The target is an anti-sigma factor antagonist from Nocardioides.

Target sequence: MSVDAEQGSASEPQFAVTVDDRGDVAVVQMSGELDVYTAPALRETLTEQISGSANRVVVDLTGLSFMDSTGLGVLLGTRKAAVAVSKSLAVVSVEGPVMRLISITGLEHVLQVFATVDEAVKPD

Starting nanobody, numbered sequentially along its chain like the target: QVQLVESGGGLVQAGGSLRLSCAASGFTFSRRAMAWYRQAPGKEREWVAAINNDGSDTKYADSVKGRFTISRDNAKNTVYLQMNSLKPEDTAVYYCYVVLYDDYWGQGTQVTVSA

This is the structural model for those sequences.
């Protein structure tokens, strides 16, 4: 609303997605919160990268301050989409709340999870 | 709403050819990768071929490599599968697939290859 848009009560951290196109690999980096409100933007970006020239998409979660089950669903759906066209998905996550969510659901055994982008971009 | 409509299937003798088409609507076709899958009776659906959004990159299952060619016409929102040197083991229902968040499949078109 227009009455209270000031610096101290400033806009909350905005969810942002950037793509580092390395040709055969696309590295998708993000910041902010990944939840029901921001997931559609990420989903669109990832499926576009899966549909393009990269054979491997690396999703770098290290800049997220928050992720819930909606975000996890985007990762799983993207992996399914990649496999459907004979491509791969890798995830970068470090210890913290995001990695704990992946681990408690058992999905680190389904998602290829790496500690660094440098490791994630390597061919399988 | 997303729609994929396959056509071009039929009965053909071994060694023959067929061209399948998949007409697409309800999404921005030129931004999405497409694939063909097939399912023989009693078997799981298996991947056959894929093509990226602008058609510059194609991939094939080993069993069809050299015999099948996937292509697309983004002006007509259509993906094609040219199937040459057909074998009885190519007999299946062929399905078109689009890379979106949710799985979308066409209704399938039957290809039957007689010995």
């Amino acid at each position: 609303m227009s009455v209270d848009a000031e610096q101290g009560s400033a806009s909350e951290p905005q969810f942002a997605v950037t793509v580092d196109d390395r040709g055969d690999v696309a590295v998708v980096q993000m910041s902010g919160e990944l939840d029901v409100y921001t997931a559609p933007a990420l989903r669109e970006t990832l499926t576009e990268q899966i549909s393009g020239s990269a054979n491997r998409v690396v999703v770098d979660l290290t800049g997220l301050s928050f992720m819930d089950s909606t975000g996890l669903g985007v990762l799983l759906g993207t992996r399914k989409a990649a496999v459907a066209v004979s491509k791969s998905l890798a995830v970068v996550s470090v210890e913290g709340p995001v990695m704990r969510l992946i681990s408690i659901t058992g999905l680190e055994h389904v998602l290829q999870v790496f500690a660094t982008v440098d490791e994630a971009v390597k061919p399988d | 709403q997303v729609q994929l409509v396959e056509s071009g299937g039929g009965l053909v003798q071994a060694g023959g050819s067929l061209r399948l088409s998949c007409a697409a609507s309800g999404f921005t076709f030129s931004r999405r990768a497409m694939a063909w899958y097939r399912q023989a009776p009693g078997k799981e659906r298996e991947w056959v071929a894929a093509i990226n959004n602008d058609g510059s990159d194609t991939k094939y299952a080993d069993s069809v490599k050299g015999r099948f060619t996937i292509s697309r016409d983004n002006a007509k929102n259509t993906v094609y599968l040219q199937m040459n040197s057909l074998k009885p083991e190519d007999t299946a229902v062929y399905y078109c697939y689009v890379v979106l968040y949710d799985d979308y499949w066409g209704q399938g078109t039957q290809v039957t290859v007689s010995a």

All structures and binding effects described here are computed predictions, and none has been measured.

The first mutant carries p.Tyr101Ser and p.Asp103Glu in the binder's CDR3. In the starting design, which serves as the parent, Tyr101 rests against target Arg43 and Asp103 forms a salt bridge with target Lys80. The pair is predicted to impair binding severely. The mutant cannot be placed reliably on the target, so its contacts are unknown. Losing the ring or lengthening the acid could be responsible, and neither substitution is kept.

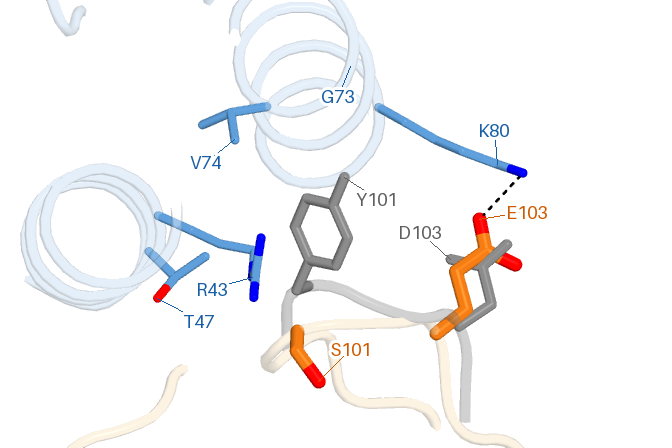
The p.Tyr101Ser and p.Asp103Glu sites, with old side chains in gray, new ones in orange, and target Arg43, Thr47, Gly73, Val74 and Lys80 in blue. The close-ups each come from a single predicted structure, whose polar contacts are dashed; the description keeps to bonds found in a majority of the models.

In CDR1, p.Arg31Lys is combined with p.Ala35Val. Binder Arg31 makes a salt bridge with target Glu48, while Ala35 only grazes target Ala84 and Val85. Binding is predicted to improve. Lys31 gives up the salt bridge, and Val35 remains in marginal contact. Elsewhere, binder Arg32 settles against target Thr47, and the hydrogen bond to the backbone of target Ala84 passes from framework Tyr37 to Trp47, although packing on target Ile50 and Lys87 is lost. The benefit may come from a small reseating of the binder, which cannot be assigned to either substitution. This mutant becomes the parent.

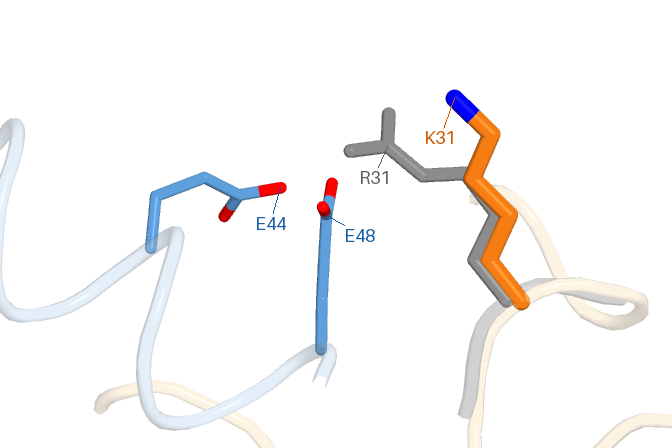
The p.Arg31Lys substitution beside target Glu44 and Glu48.

The substitution p.Ala50Phe enlarges a CDR2 residue whose methyl group lies against target Val85. It is predicted to impair binding. The ring keeps that contact and reaches target Lys87, but binder Lys59 no longer packs against target Ser86, and the hydrogen bond to target Ala84 reverts from binder Trp47 to Tyr37. The extra bulk probably displaces its neighbours, so Ala50 stays.

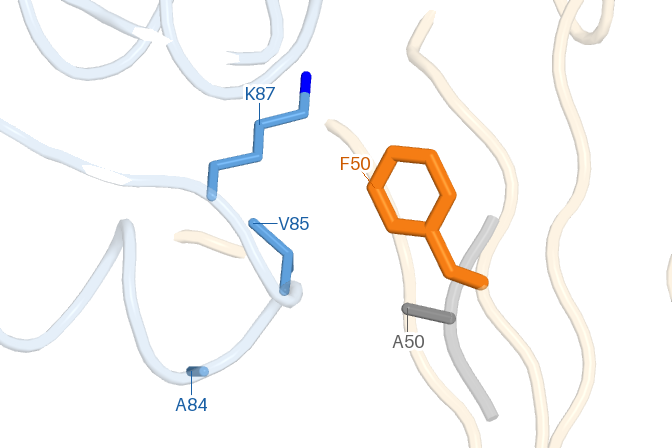
The p.Ala50Phe substitution with target Ala84, Val85 and Lys87.

The next mutant pairs p.Asn52Met in CDR2 with p.Asp103Glu. Binder Asn52 lightly brushes target Ser51, Gly52 and Ser53, and Asp103 pairs with target Lys80. The prediction is impaired binding. Met52 packs against target Ser51 and Val85, while Glu103 touches Lys80 without forming the salt bridge. An extra methylene may misplace the carboxylate, though the methionine could also be at fault. The parent is retained.

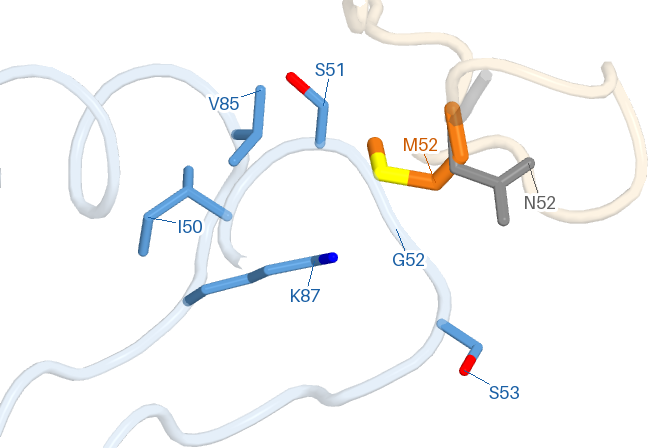
The p.Asn52Met substitution among target Ile50, Ser51, Gly52, Ser53, Val85 and Lys87.

With p.Tyr101Trp, a larger aromatic group replaces the CDR3 tyrosine, which in this parent lies against target Arg43 and Glu44. This change is predicted to improve binding. Trp101 spreads across the target's helical residues Arg43, Val74, Gly77 and Thr78, and hydrogen bonds to Thr47 and the Arg43 backbone. Binder Asn52 also gains a hydrogen bond to the backbone of target Gly52. In this version of CDR3, the indole plausibly covers surface that tyrosine cannot reach. Trp101 is carried forward.

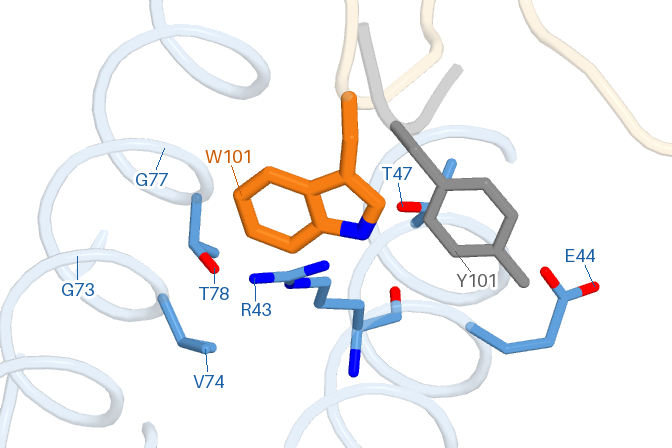
The p.Tyr101Trp substitution with target Arg43, Glu44, Thr47, Gly73, Val74, Gly77 and Thr78.

Next, p.Ala50Leu in CDR2 accompanies p.Tyr97Asn in CDR3. Binder Ala50 sits against target Val85, and Tyr97 has only faint contact with target Lys80 and Ala84. Together they are predicted to impair binding greatly, and both are discarded. No dependable model of the complex emerges. Crowding at position 50 would agree with the phenylalanine result, but removal of the Tyr97 ring may matter too.

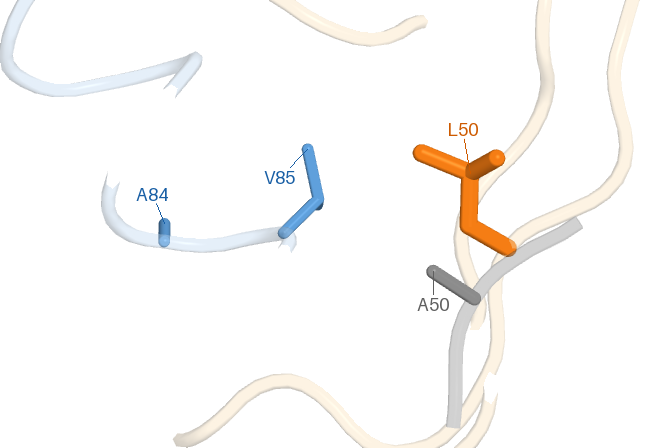
The p.Ala50Leu substitution next to target Ala84 and Val85.

Two side chains are removed by p.Asp57Gly in CDR2 and p.Leu100Gly in CDR3. Binder Asp57 skims target Ser53 and Asn55, whereas Leu100 has no lasting contact with the target. This mutant is predicted to improve binding. Gly57 makes no steady contact, Gly100 just reaches target Thr47, and binder Lys59 gains a hydrogen bond to the backbone of target Ser86. Meanwhile, binder Arg32 loses its salt bridge to target Glu44, Asn52 its hydrogen bond to target Gly52, and Trp101 its packing on target Thr78. These contacts do not readily explain the gain; glycine may let one or both loops settle more comfortably. Both substitutions enter the parent.

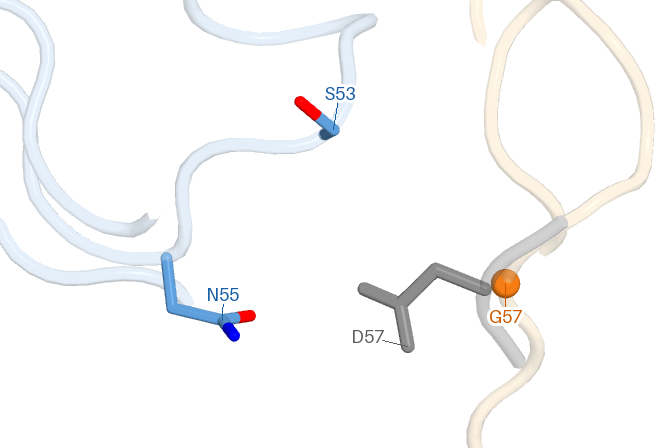
The p.Asp57Gly substitution near target Ser53 and Asn55.

Back in CDR1, p.Lys31Arg is joined by p.Ala33Pro. Binder Lys31 grazes target Glu48 and Ser51, while Ala33 both packs against Ser51 and bonds to it through the binder backbone. A large impairment of binding is predicted. Arg31 gains a salt bridge to target Glu44 and a backbone hydrogen bond to Ser51. Pro33 packs against target Ser51 and Val85 but lacks alanine's hydrogen bond. Proline has no amide hydrogen to donate, which makes it a plausible, though unisolated, cause. The parent stands.

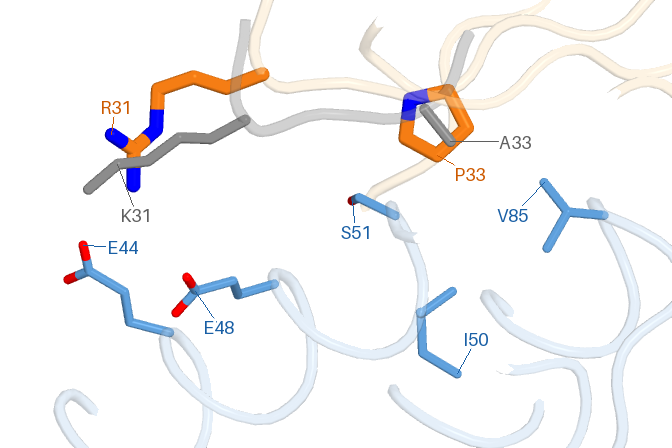
The p.Ala33Pro and p.Lys31Arg substitutions with target Glu44, Glu48, Ile50, Ser51 and Val85.

The substitution p.Trp101Glu puts an acid in place of the indole that covers target Arg43, Val74 and Gly77. Predicted binding is essentially unchanged. Glu101 finds no stable partner, so the lost packing costs surprisingly little. Position 101 may matter less now that its neighbour is glycine, but the contacts do not settle this. The parent keeps Trp101.

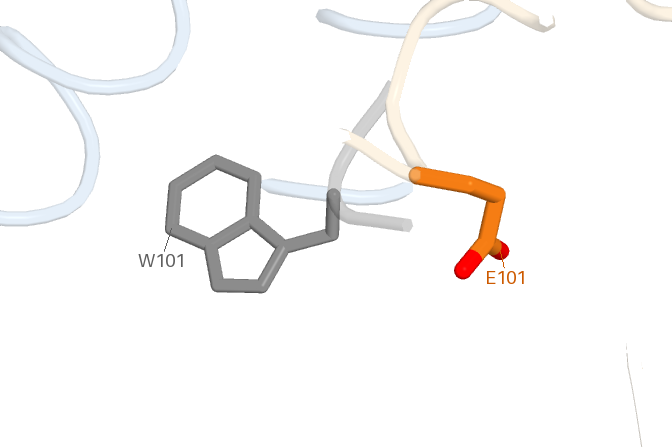
The p.Trp101Glu site, with the old binder laid onto the new pose and no target residue close enough to draw.

Another mutant combines p.Asn53Pro in CDR2 with p.Asp103Glu. Binder Asn53 lies against target Ser51, their backbones joined by a hydrogen bond, and Asp103 bridges to target Lys80. The combination is predicted to impair binding sharply and is dropped. Its position on the target is too uncertain for contacts to be read. Proline could disrupt the backbone pairing, and the longer acid may add to the loss.

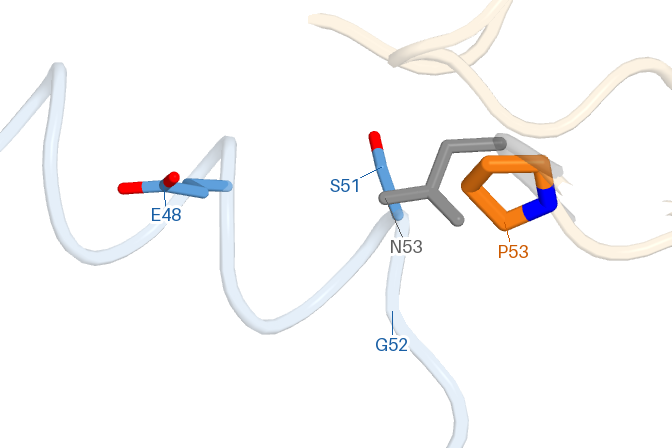
The p.Asn53Pro substitution beside target Glu48, Ser51 and Gly52.

With p.Asn52Phe and p.Trp101Ser, CDR2 gains a ring and CDR3 loses one. Binder Asn52 contacts target Gly52, and Trp101 contacts target Arg43, Val74 and Gly77. Binding is predicted to stay about the same. Phe52 lies along target Gly52, Ser53 and Lys87, and binder Lys31 packs against target Glu48. Ser101 holds no steady contact, and binder Asp103 loses its salt bridge. Gains may offset losses, or these contacts may all count for little here. Neither substitution is adopted.

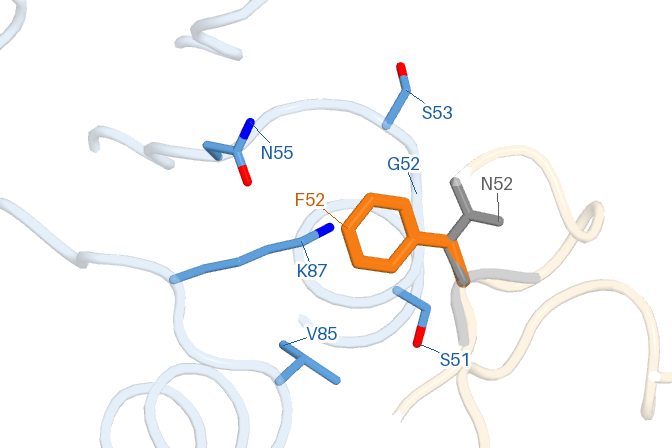
The p.Asn52Phe substitution among target Ser51, Gly52, Ser53, Asn55, Val85 and Lys87.

Now p.Asn53Pro is paired with p.Gly100Ser. Binder Asn53 makes the backbone hydrogen bond with target Ser51, and Gly100 scarcely meets target Thr47. These changes are predicted to impair binding strongly, leaving the parent in place. The modelling yields no trustworthy arrangement. Since both Pro53 mutants fare alike with different partners, a disturbed backbone at position 53 is the simplest inference.

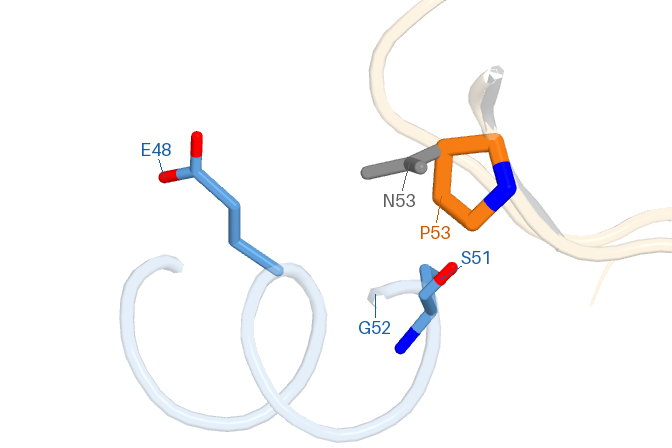
The p.Asn53Pro site, with the mutant laid onto the earlier design's pose near target Glu48, Ser51 and Gly52.

The following mutant carries p.Lys31Arg and, in CDR2, p.Lys59Leu. Binder Lys31 brushes target Glu48 and Ser51. Lys59 hydrogen bonds to target Asn55 and the backbone of Ser86, against which it also packs. Severely impaired binding is predicted, with no reliable bound structure. Leucine's side chain cannot donate hydrogen bonds to these target loops, a likely cost, although Arg31 may contribute. Both lysines remain.

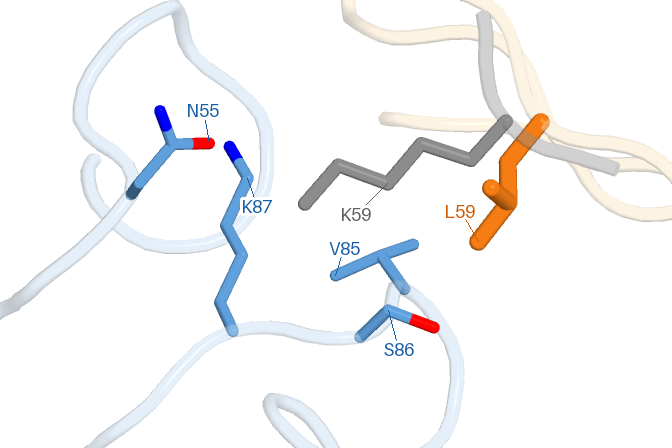
The p.Lys59Leu substitution with target Asn55, Val85, Ser86 and Lys87.

Two beta-branched residues enter CDR2 through p.Asn53Thr and p.Lys59Val. In the parent, Asn53 engages target Ser51, and Lys59 engages target Asn55 and Ser86. This pair is predicted to impair binding markedly and is not kept. Again the complex cannot be modelled with confidence. Valine, like leucine, lacks the lysine amine, while threonine might strain the backbone at position 53; the two effects cannot be separated.

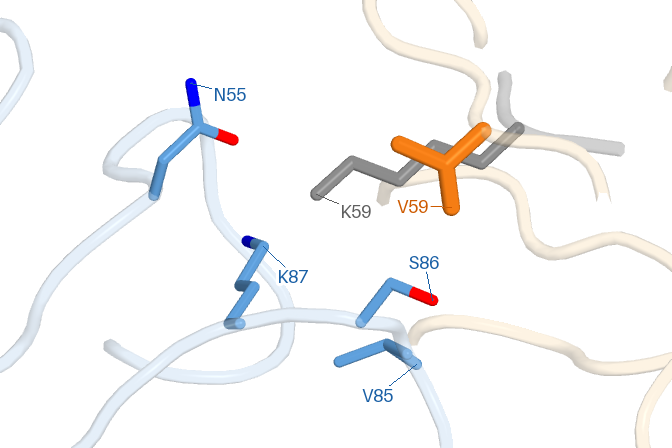
The p.Lys59Val substitution with target Asn55, Val85, Ser86 and Lys87.

The single substitution p.Arg32Asp reverses the charge of a CDR1 residue that leans on target Thr47. By itself, it is predicted to impair binding greatly. Asp32 only skims target Thr47 and Ser51, and a new salt bridge from binder Lys31 to target Glu44 does not compensate. The short acid probably both loses packing and is repelled by the target helix bearing Glu44 and Glu48. Arg32 is retained.

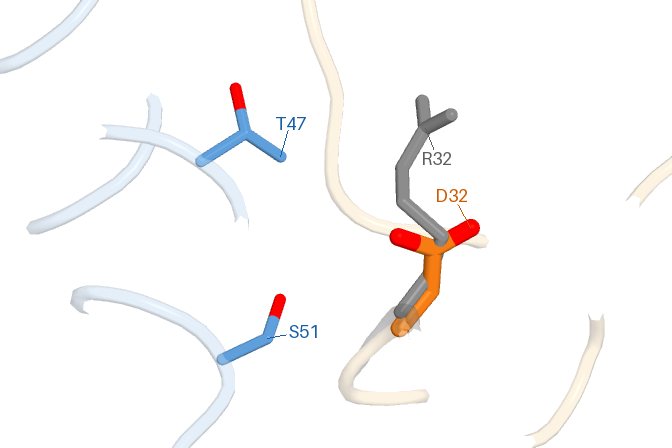
The p.Arg32Asp substitution near target Thr47 and Ser51.

At the same position, p.Arg32Ser exchanges the arginine resting on target Thr47 for a small, neutral residue. Binding is predicted to be impaired, though less than with aspartate. Ser32 makes only glancing contact with target Ser51. The ordering suggests that losing reach and positive charge carries one cost and adding negative charge another. The parent is unchanged.

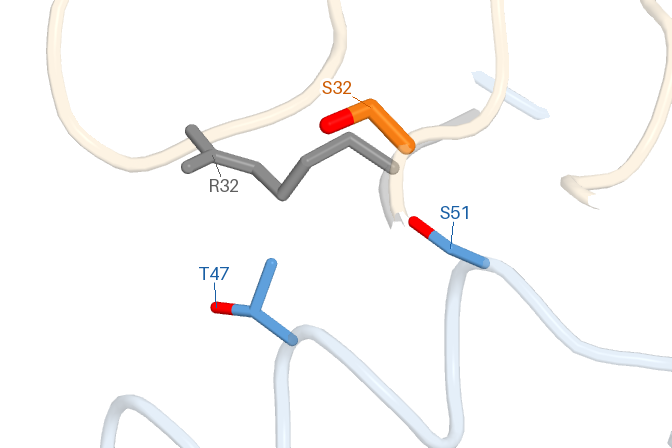
The p.Arg32Ser substitution near target Thr47 and Ser51.

In the mutant with p.Arg32His and p.Asn52Leu, the replaced binder residues touch target Thr47 and Gly52, respectively. The prediction is a large impairment of binding. Both new side chains preserve those contacts, but binder Lys59 loses its hydrogen bond to target Asn55. Touching Thr47 may be insufficient when a mostly neutral histidine replaces arginine, or Leu52 may disturb CDR2. Neither is carried forward.

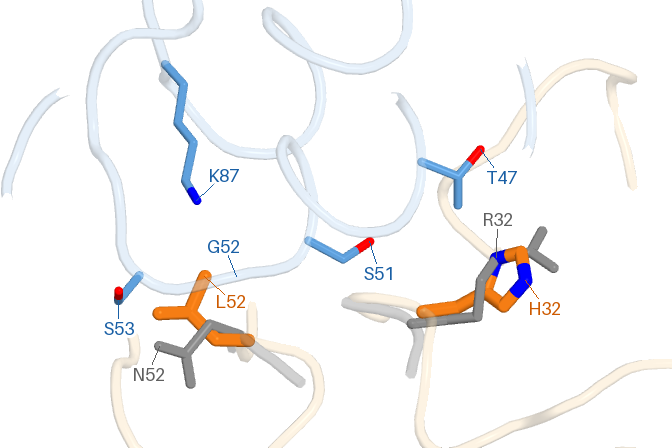
The p.Asn52Leu and p.Arg32His substitutions with target Thr47, Ser51, Gly52, Ser53 and Lys87.

With p.Trp101Leu, a smaller aliphatic group replaces the ring lying on target Arg43, Val74 and Gly77. No appreciable change in binding is predicted. Leu101 has no persistent contact, while binder Arg32 regains its salt bridge with target Glu44. As with glutamate, the result suggests that this parent depends little on the indole. With no gain from the exchange, Trp101 stays.

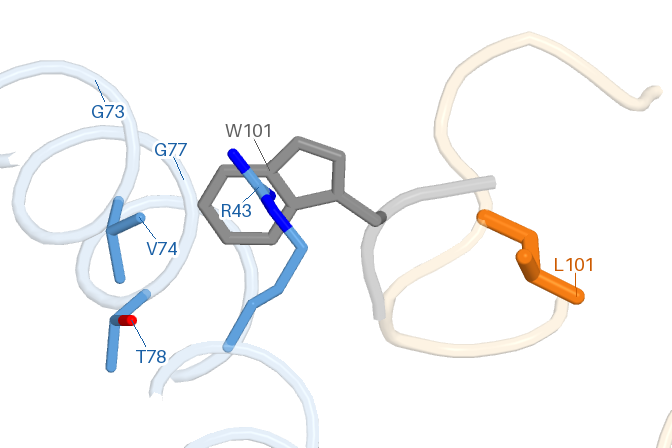
The p.Trp101Leu substitution with target Arg43, Gly73, Val74, Gly77 and Thr78.

The substitutions p.Lys31Asn and p.Arg32Gln turn two basic CDR1 residues into neutral amides. Binder Lys31 grazes target Glu48 and Ser51, and Arg32 lies against target Thr47. The pair is predicted to impair binding heavily and is set aside. Asn31 just reaches target Ser51, and Gln32 only brushes Thr47 and Ser51. Looser packing and loss of positive charge beside an acidic helix would fit the other mutants at position 32.

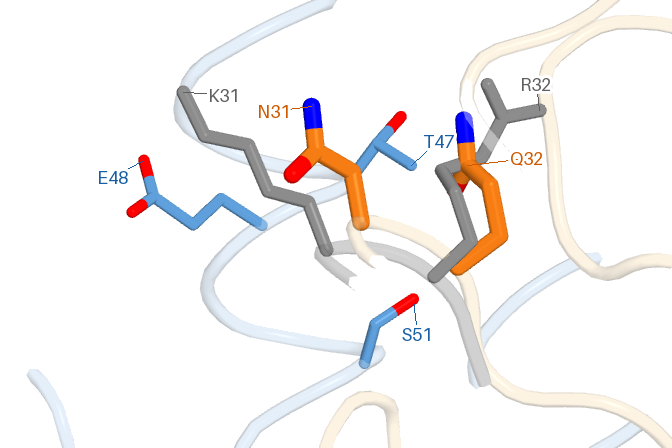
The p.Arg32Gln and p.Lys31Asn substitutions with target Thr47, Glu48 and Ser51.

The best design overall carries p.Arg31Lys, p.Ala35Val, p.Asp57Gly, p.Leu100Gly and p.Tyr101Trp. Together these are predicted to improve binding greatly over the start, and the interface is modelled with confidence.

Final sequence: QVQLVESGGGLVQAGGSLRLSCAASGFTFSKRAMVWYRQAPGKEREWVAAINNDGSGTKYADSVKGRFTISRDNAKNTVYLQMNSLKPEDTAVYYCYVVGWDDYWGQGTQVTVSA

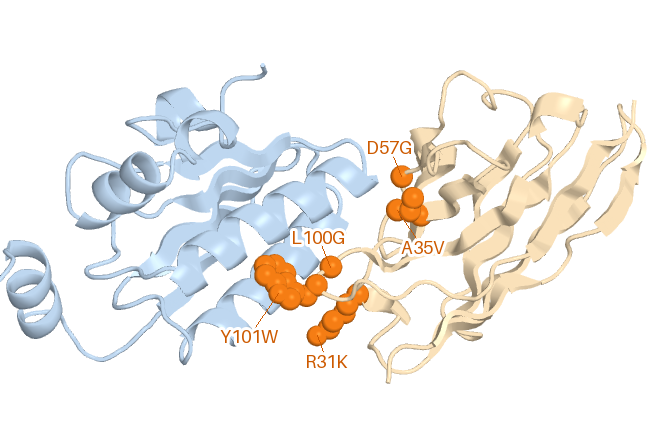
The whole final complex, with the target in pale blue, the binder in pale orange and the side chains that differ from the start as orange spheres.

Against this target, the predictions favor a binder that holds target Ser51 through backbone hydrogen bonds from Ala33 and Asn53. They also favor a long, positive side chain at binder position 32, beside target Thr47 and the neighbouring glutamates, and a lysine at 59 to donate hydrogen bonds to target Asn55 and Ser86. Target Ala84 and Val85 suit compact nonpolar partners, binder Val35 and Ala50, with framework Trp47 bonding to the Ala84 backbone and Val99 covering target Ala81 nearby.

The binder's glycines at 57 and 100 are favored as a pair, as are Lys31 and Val35. Tryptophan is preferred to tyrosine at 101, though that position tolerates quite different residues once the glycines are present. Aspartate is the safer partner at 103 for target Lys80, even if its salt bridge appears dispensable in one mutant. The predictions argue most directly against a short neutral or acidic residue at binder position 32 and a bulky one at 50. On the evidence of paired substitutions, they also disfavor proline at 33 or 53 and aliphatic replacements for Lys59.